User: The target is the DUF3224 domain-containing protein from Pseudoalteromonas.
Target sequence: MKWQGEFQITDWQEQTRESNVVLAGGKLTTAVVKHVYQGDIIGSGELQYSMAYDAEGSAHFSGIELIQMELGAQTHILVLSHKGKFSQGVAGSEFEVVACEPTHSILGAHGTFTSGEGGTAKYCLEKRS
Starting nanobody, numbered sequentially: QVQLVESGGGSVQAGGSLRLSCAASGVTGNIFEMGWFRQAPGKQREFVAAIIGDGGFAYYADSVKGRFTITRDNAKNTMYLQMDSLKPEDTAVYYCNARVGTGRYKSEDYWGQGTQVTVSS

Backbone model:
């Protein structure tokens, strides 16, 4: 089973974390990012990131995304667990659908996204038997 | 009532540098992305560079990568474009763009009036 499409970033709120740890030229942040989904997933998402920037401006991140997936008259709430990296102007993430209410066959799918132009990203999810 | 004011444009010989500034005022929402676009006479407007979030994910058009650097001063709501190793094909009007979150899943685009950059050979 496969799901693919694009999402568009529609908001990004980021704050530097207070820390006693001195990072060599880097920083730690948290971010709340809102997505609008098109393609096989139609709906909206909110992703909460923890971000670790290095001195070159690359970042490692992880986070939880809540997606409201619209399917006819029904909404499914998906929980995605993300792990990713931003480097050289491109963000990429690997994720899993770890919860889905009401249940749907997308539960347990693994996927990726890769950022594109204008705050867009392409996503693809797959589920093996 | 968001207003974007560009400055720092001008004329320079090829190989030279310019630094553009864009100051935002009148903002009532969150400016989550700021960027630069440019338009040469008789051509369509094209993307140059953008910076997303306060942490500064910067990305660039291939034609300027390695020569241009975008930065953002969030305390002043001001974005900068350092343009180095300028070429005649960089000649254009440069427009500042800001994207503002105005609702749960909606955003709005705002544009400056533009600043002229001229690179002579």
């Amino acid at each position: 089973m496969k799901w693919q499409g694009e999402f568009q970033i529609t908001d990004w709120q980021e704050q530097t974390r207070e820390s006693n740890v001195v990072l060599a030229g880097g920083k730690l942040t948290t971010a709340v990012v809102k997505h609008v989904y098109q393609g096989d997933i139609i709906g909206s998402g909110e992703l909460q990131y923890s971000m670790a920037y290095d001195a070159e401006g690359s970042a490692h991140f992880s986070g939880i995304e809540l997606i409201q997936m619209e399917l006819g008259a029904q909404t499914h709430i998906l929980v995605l667990s993300h792990k990713g990296k931003f480097s050289q102007g491109v963000a990429g993430s690997e994720f899993e659908v770890v919860a889905c209410e009401p249940t749907h066959s997308i539960l347990g799918a693994h996927g990726t996204f890769t950022s594109g132009e204008g705050g867009t990203a392409k996503y693809c999810l797959e589920k093996r038997s | 009532q968001v207003q974007l004011v560009e400055s720092g444009g001008g004329s320079v010989q090829a190989g030279g540098s310019l630094r553009l500034s864009c100051a935002a005022s009148g903002v009532t929402g969150n400016i989550f992305e700021m960027g630069w676009f440019r338009q040469a006479p008789g051509k369509q407007r094209e993307f140059v560079a953008a910076i997303i979030g306060d942490g500064g994910f910067a990305y660039y058009a291939d034609s300027v990568k390695g020569r241009f650097t975008i930065t953002r001063d969030n305390a002043k709501n001001t974005m900068y474009l350092q343009m180095d190793s300028l070429k005649p094909e960089d000649t254009a009007v440069y427009y500042c763009n800001a994207r503002v979150g105005t609702g749960r899943y909606k955003s709005e685009d705002y544009w400056g009036q533009g600043t002229q950059v001229t690179v002579s050979s």
All structures here are computed models, and every effect on binding is an estimate from them that no experiment has tested. Step 1 makes N30L+R104W, one mutation in CDR1 and one in CDR3. How does it fare?

Reply: It is predicted to be strongly deleterious, so the starting design stays the incumbent. In the incumbent, the binder's N30 hydrogen-bonds to the target's D11 and, through its side chain, to the backbone of W12. R104 makes only slight contact with the target's T10 and K34. With both mutations the model no longer places either residue confidently. A likely factor is that leucine's side chain cannot form hydrogen bonds, but the share due to R104W is unknown.

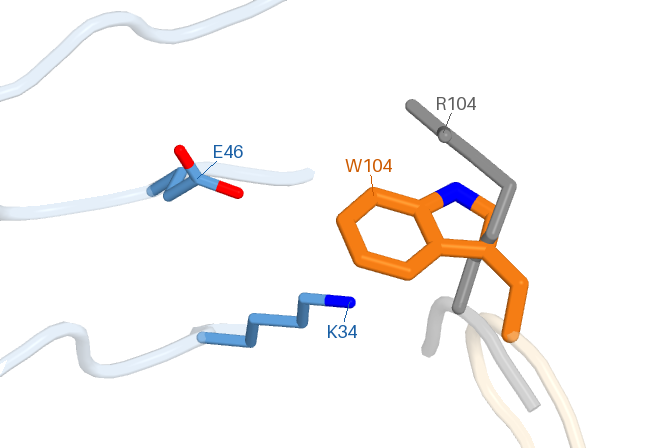
R104W, laid onto the earlier design's pose, near the target's K34 and E46; the old side chain is gray, the new one orange and the target's residues blue. Each close-up shows one of several predicted models, with close polar atoms joined by dashes; a bond that most other predictions lack is treated as absent in the text.

User: Step 2 pairs R104W with a different partner, G55Q in CDR2. What does that do?

Reply: The modelled interface deteriorates badly, and the incumbent is unchanged. The binder's G55 has no side chain, and it meets the target through its own backbone, which hydrogen-bonds to E14. Neither Q55 nor W104 gets a dependable position in the model. Glutamine may be too bulky for a spot where glycine's backbone sits close to the target. Still, R104W is present in both steps so far, and neither step isolates it.

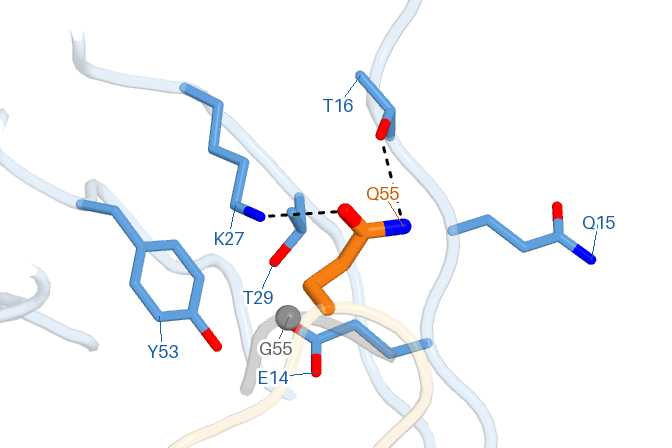
G55Q in CDR2, with the target's E14, Q15, T16, K27, T29 and Y53.

User: Step 3 goes back to the incumbent and makes F57A+S107P, in CDR2 and CDR3. What is the effect?

Reply: Predicted affinity falls, though less drastically than in the first two steps. The binder's F57 lies against the target's W12, M51 and F86, a largely hydrophobic patch, while S107 rests on T10. Neither replacement is placed with confidence. Alanine is much smaller than phenylalanine and has no aromatic ring, so it probably leaves that patch poorly covered. S107P may add to the loss. The starting design remains the incumbent.

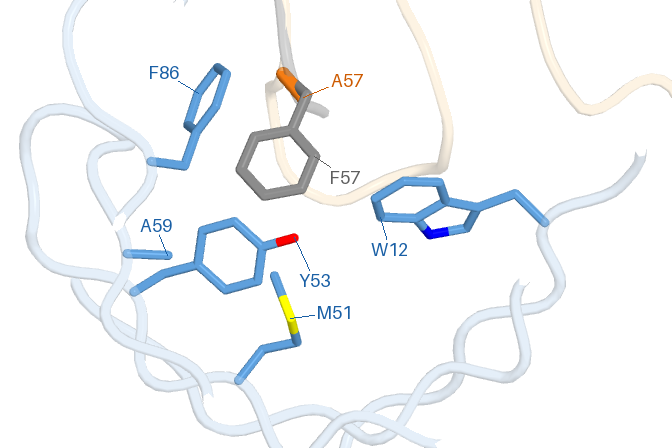
F57A in CDR2, with the target's W12, M51, Y53, A59 and F86.

User: Step 4 is G56R+Y105F. The second of these removes only a hydroxyl group. Does the pair matter?

Reply: Yes, it is predicted to be strongly deleterious, and it is not carried forward. The binder's Y105, in CDR3, packs against the target's K34, S44 and G45. G56, in CDR2, has no lasting contact with the target. After the change, the model is unsure where either residue goes. The contacts alone don't explain so large a drop. One possibility is that arginine, long and charged, is hard to fit where glycine was, but the two mutations were not separated.

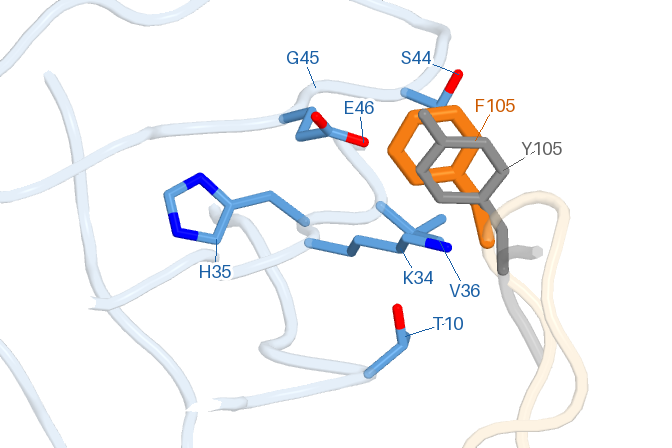
Y105F in CDR3, with the target's T10, K34, H35, V36, S44, G45 and E46.

User: Step 5 makes D54I+Y59N, both in CDR2. How does that compare with the starting design?

Reply: Predicted affinity rises by a large margin, and this double mutant becomes the incumbent. D54 sat against the target's E14, and I54 still does. Y59 used its side chain to hydrogen-bond to the backbone of G119; N59 does the same with the backbones of G116 and G118, and also packs on E117. Nearby, the binder's E33 now packs on G118 and bonds to the backbone of G119, and I52 touches G118. In exchange, the hydrogen bonds from G55 to E14 and from R99 to G118 disappear. Part of the gain may come from removing one of two negative charges that faced each other at D54 and E14, but the pair's effect cannot be divided.

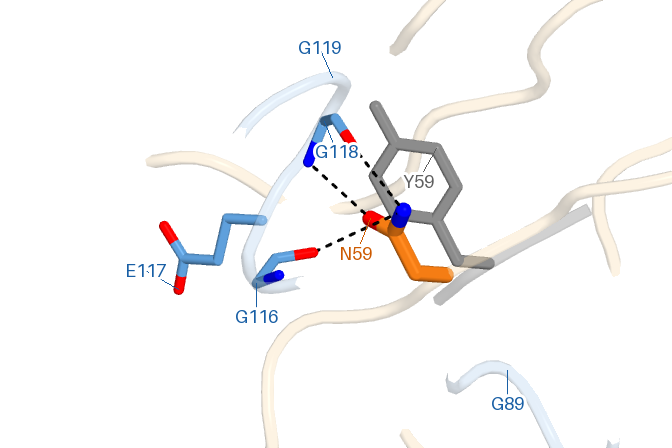
Y59N in CDR2, with the target's G89, G116, E117, G118 and G119.

User: Starting from that new incumbent, step 6 tries N30F+G53A, in CDR1 and CDR2. What happens?

Reply: The modelled interface deteriorates severely, so I54 and N59 stay in an otherwise unchanged incumbent. N30 still hydrogen-bonds to the target's D11 and the backbone of W12, and it now also lies against Q13. G53 only grazes W12. Both new residues lack a reliable placement. Phenylalanine is large and its side chain cannot hydrogen-bond as asparagine's does, which probably hurts here, as leucine may have in step 1. G53A could also contribute.

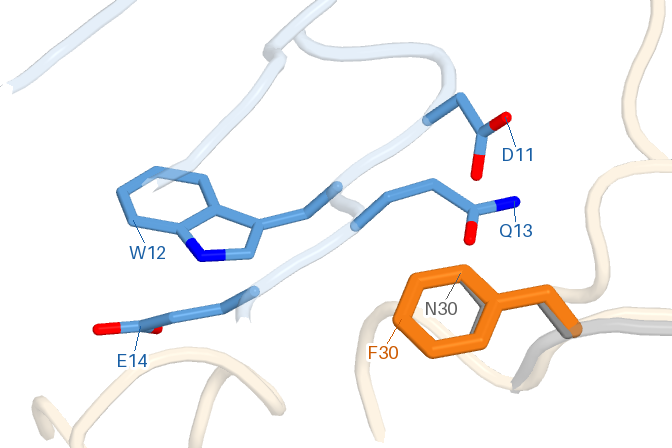
N30F in CDR1, laid onto the earlier design's pose, with the target's D11, W12, Q13 and E14.

User: Step 7 is A58K+N59Y, which puts the original tyrosine back at 59 beside a new lysine. Better or worse?

Reply: It is predicted to be deleterious, and the incumbent holds. N59 gives up its hydrogen bonds to the backbones of G116 and G118 and its packing on E117, while Y59 only brushes G89, S115 and G116. K58 has slight contact with G89, where A58 had slight contact with both F86 and G89. R99 regains its bond to the backbone of G118, but E33 loses its bond to G119 and I52 its contact with G118. The lost polar contacts at 59 plausibly outweigh the one regained, though A58K may share the blame.

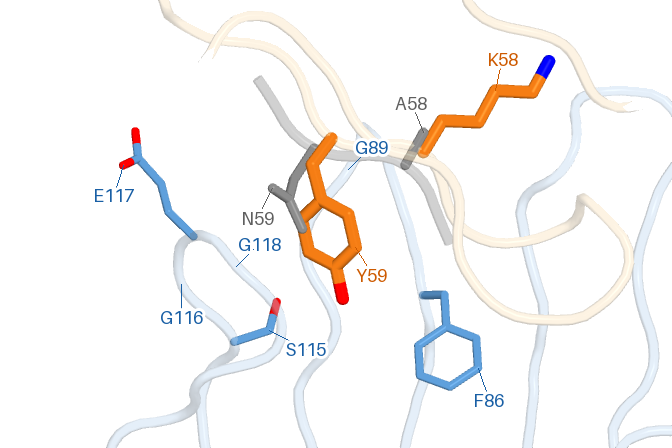
A58K and N59Y in CDR2, with the target's F86, G89, S115, G116, E117 and G118.

User: Step 8 makes F32L+G103R, in CDR1 and CDR3. What is the prediction?

Reply: Predicted affinity decreases sharply, and neither mutation is kept. The binder's F32 packs across the target's I9, T10, D11 and W12, whereas G103 has no stable contact. The model is not confident about L32 or R103. Leucine is hydrophobic too, but it lacks the aromatic ring that may suit this stretch, W12 included. The new arginine at 103 could be equally responsible.

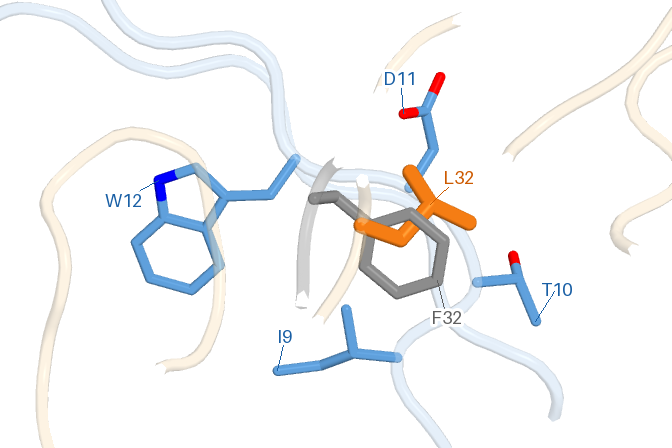
F32L in CDR1, laid onto the earlier design's pose, with the target's I9, T10, D11 and W12.

User: Step 9 combines F57P with N59Y. How does the incumbent's CDR2 take that?

Reply: Badly: the pair is predicted to be strongly deleterious, and the incumbent stands. F57 packs on the target's W12, M51, Y53 and F86, while N59 holds the backbones of G116 and G118. Neither P57 nor Y59 is positioned with any certainty. Proline is smaller than phenylalanine and not aromatic, so it likely fills the hydrophobic patch less well, much as alanine might have in step 3. N59Y may account for some of the loss.

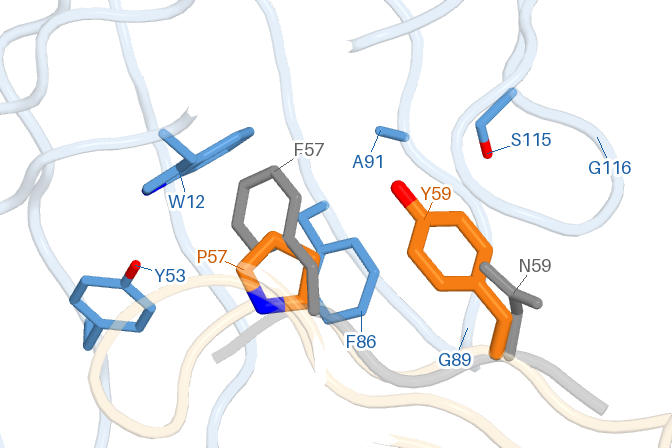
F57P and N59Y in CDR2, with the target's W12, Y53, F86, G89, A91, S115 and G116.

User: Step 10 tries N59Y again, this time with K106T in CDR3. Does the new partner change the picture?

Reply: The prediction is still deleterious, and N59 stays. This time Y59 is well placed: it packs on the target's G89 and E117 and hydrogen-bonds to the backbone of G119. G55 and R99 also recover their hydrogen bonds to E14 and G118, and I54 reaches Q15. Against that, E33 loses both its contacts, with G118 and G119, and I52 leaves G118. Residue 106 touches T10 only slightly before and after. Contacts are both won and lost, so they don't settle why the prediction falls.

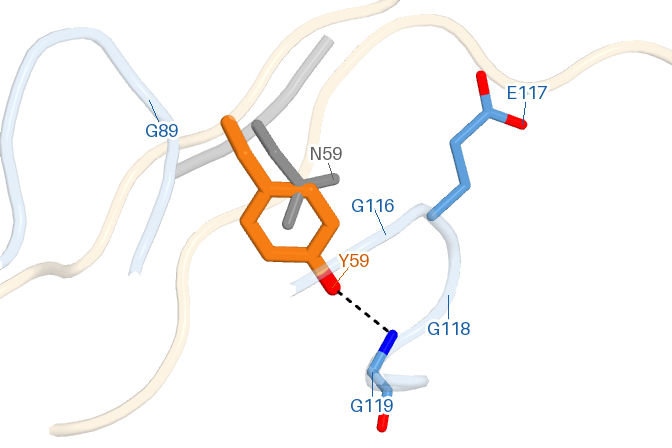
N59Y in CDR2, with the target's G89, G116, E117, G118 and G119.

User: Step 11 is G101Q+Y105L, both in CDR3. What becomes of the interface?

Reply: It deteriorates markedly in the model, and the incumbent is unchanged. Y105 packs on the target's K34, S44 and G45, and G101 just touches T10 and D11. Both replacements lack a trustworthy pose. Leucine has neither the ring nor the hydroxyl of tyrosine, which may matter beside K34 and S44. The bulkier glutamine at 101 might also disturb the loop.

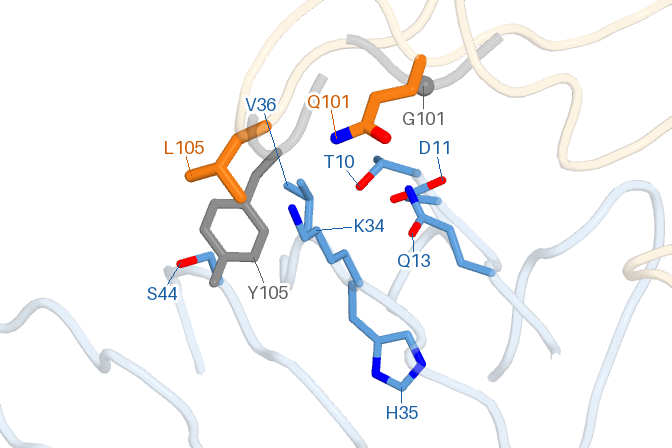
G101Q and Y105L in CDR3, with the target's T10, D11, Q13, K34, H35, V36 and S44.

User: Step 12 makes A58Y+K106T. What does tyrosine do at 58?

Reply: The pair is predicted to be beneficial, and the incumbent now carries both mutations along with I54 and N59. A58 barely met the target's F86 and G89; Y58 packs firmly on both. T106 has the same slight contact with T10 that K106 had, and I52 gives up its packing on G118. A plausible reason for the gain is the larger aromatic side chain beside F86, although K106T came along and was not tested alone.

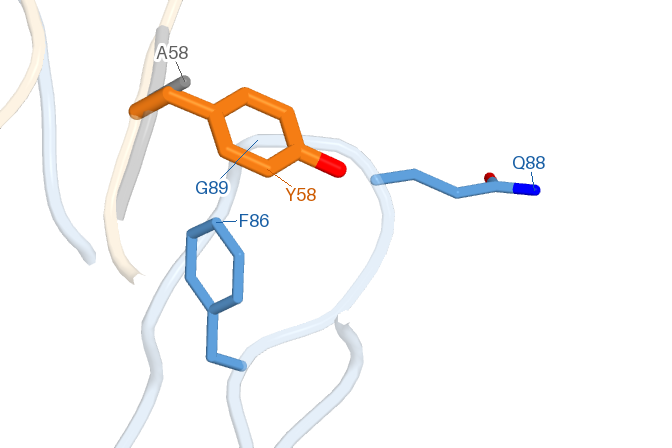
A58Y in CDR2, with the target's F86, Q88 and G89.

User: Step 13 makes G56S+G103E, replacing a glycine in CDR2 and another in CDR3. What is the result?

Reply: Predicted affinity falls, so both glycines stay. S56 does gain something, packing on the target's Y53 where G56 only grazed Y53, G57 and F86. Residue 103 has slight contact with K34 either way. Meanwhile F57 loses its packing on F61. That lost hydrophobic contact may cost more than the serine brings, but the contact changes are small and explain the result only weakly.

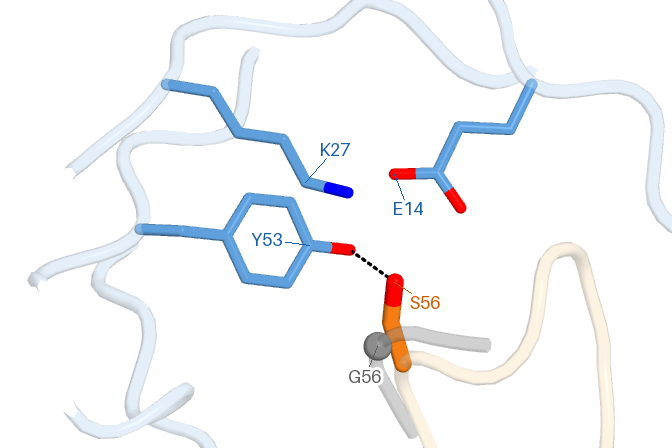
G56S in CDR2, with the target's E14, K27 and Y53.

User: Step 14 makes F57W+R104S, in CDR2 and CDR3. Is a bigger ring at 57 tolerated?

Reply: More than tolerated: the modelled interface improves, and both mutations join the incumbent. F57 already packed on the target's W12, M51, Y53, F61, F86 and A91. W57 keeps all of these, adds Y49, and hydrogen-bonds to Y53. I54 also gains a backbone hydrogen bond to E14. S104 only skims T10 and K34, as R104 did. Tryptophan's larger aromatic surface probably helps, with the caveat that R104S was changed at the same time.

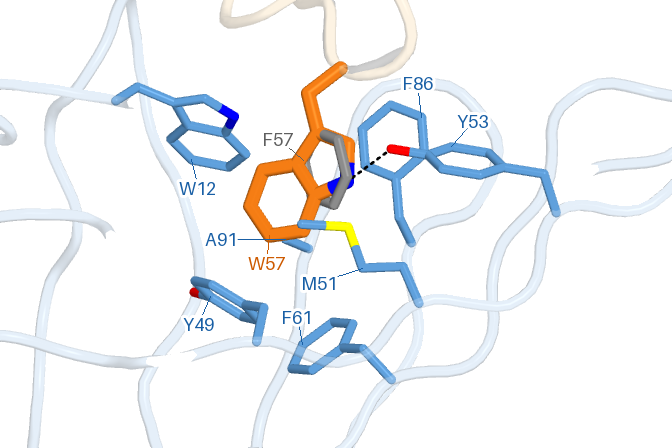
F57W in CDR2, with the target's W12, Y49, M51, Y53, F61, F86 and A91.

User: Step 15 is F32A+N59H, in CDR1 and CDR2. How does it compare with that incumbent?

Reply: It is predicted to be strongly deleterious, and the incumbent is kept. F32 spans the target's I9, T10, D11 and W12, but A32 packs on D11 alone. H59 keeps the hydrogen bond to the backbone of G116 and loses both the one to G118 and the packing on E117. R99 regains its bond to G118, while F47, a framework residue, loses its contact there. The small alanine likely leaves much of the CDR1 contact empty, and N59H may add to the damage.

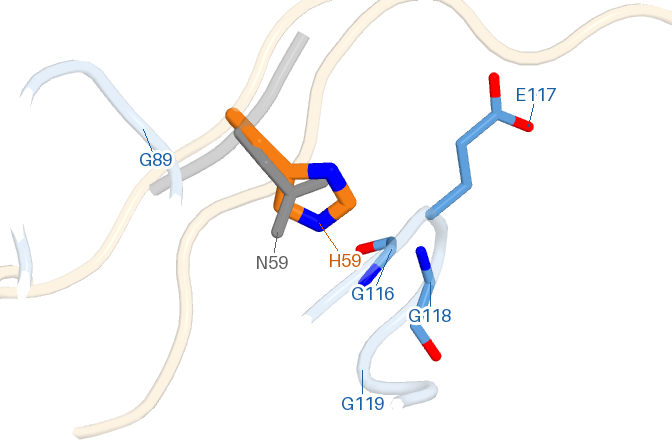
N59H in CDR2, with the target's G89, G116, E117, G118 and G119.

User: Which design is the overall best, then?

Reply: The incumbent from step 14, which carries D54I+F57W+A58Y+Y59N+R104S+K106T and is predicted to bind far better than the starting design.
Final design: QVQLVESGGGSVQAGGSLRLSCAASGVTGNIFEMGWFRQAPGKQREFVAAIIGIGGWYNYADSVKGRFTITRDNAKNTMYLQMDSLKPEDTAVYYCNARVGTGSYTSEDYWGQGTQVTVSS

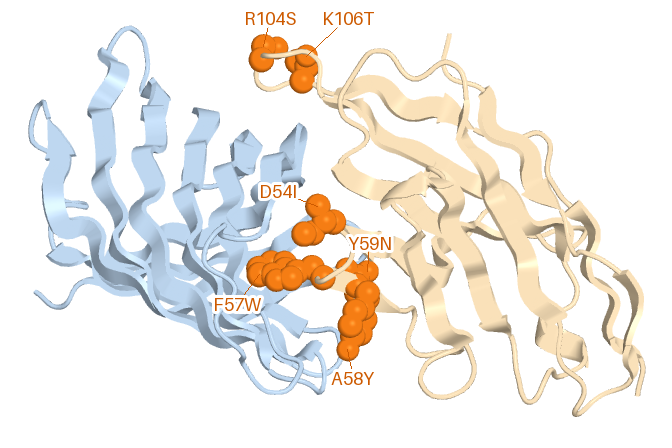
The whole final complex, with the target pale blue, the binder pale orange, and the side chains that differ from the start shown as orange spheres.

User: What does this target want from a binder?

Reply: The predictions favor a large aromatic side chain at 57, over the hydrophobic patch around the target's W12, M51, Y53 and F86: tryptophan came with a gain, alanine and proline with losses. Tyrosine at 58 extends that cover to F86 and G89. At 59 they favor asparagine, whose side chain hydrogen-bonds to the backbones of G116 and G118. Each return to tyrosine there lost ground, as did histidine, though always with a second mutation present.

In CDR1, they favor keeping N30 for its hydrogen bonds to D11 and W12, and F32 for its packing along I9 to W12. In CDR3, they favor keeping Y105 against K34 and S44. Every replacement at these three positions came with a large predicted loss, but never alone. At 54, isoleucine beside the acidic E14 looks preferable to aspartate, although it arrived together with Y59N.

What to avoid is less certain. Replacing glycine at 53, 55, 56, 101 or 103 always accompanied a predicted loss, so those positions are best left alone until single mutations are tested. Tryptophan at 104 appeared in two strongly deleterious pairs, whereas serine there, and threonine at 106, came with gains that their own slight contacts do not explain.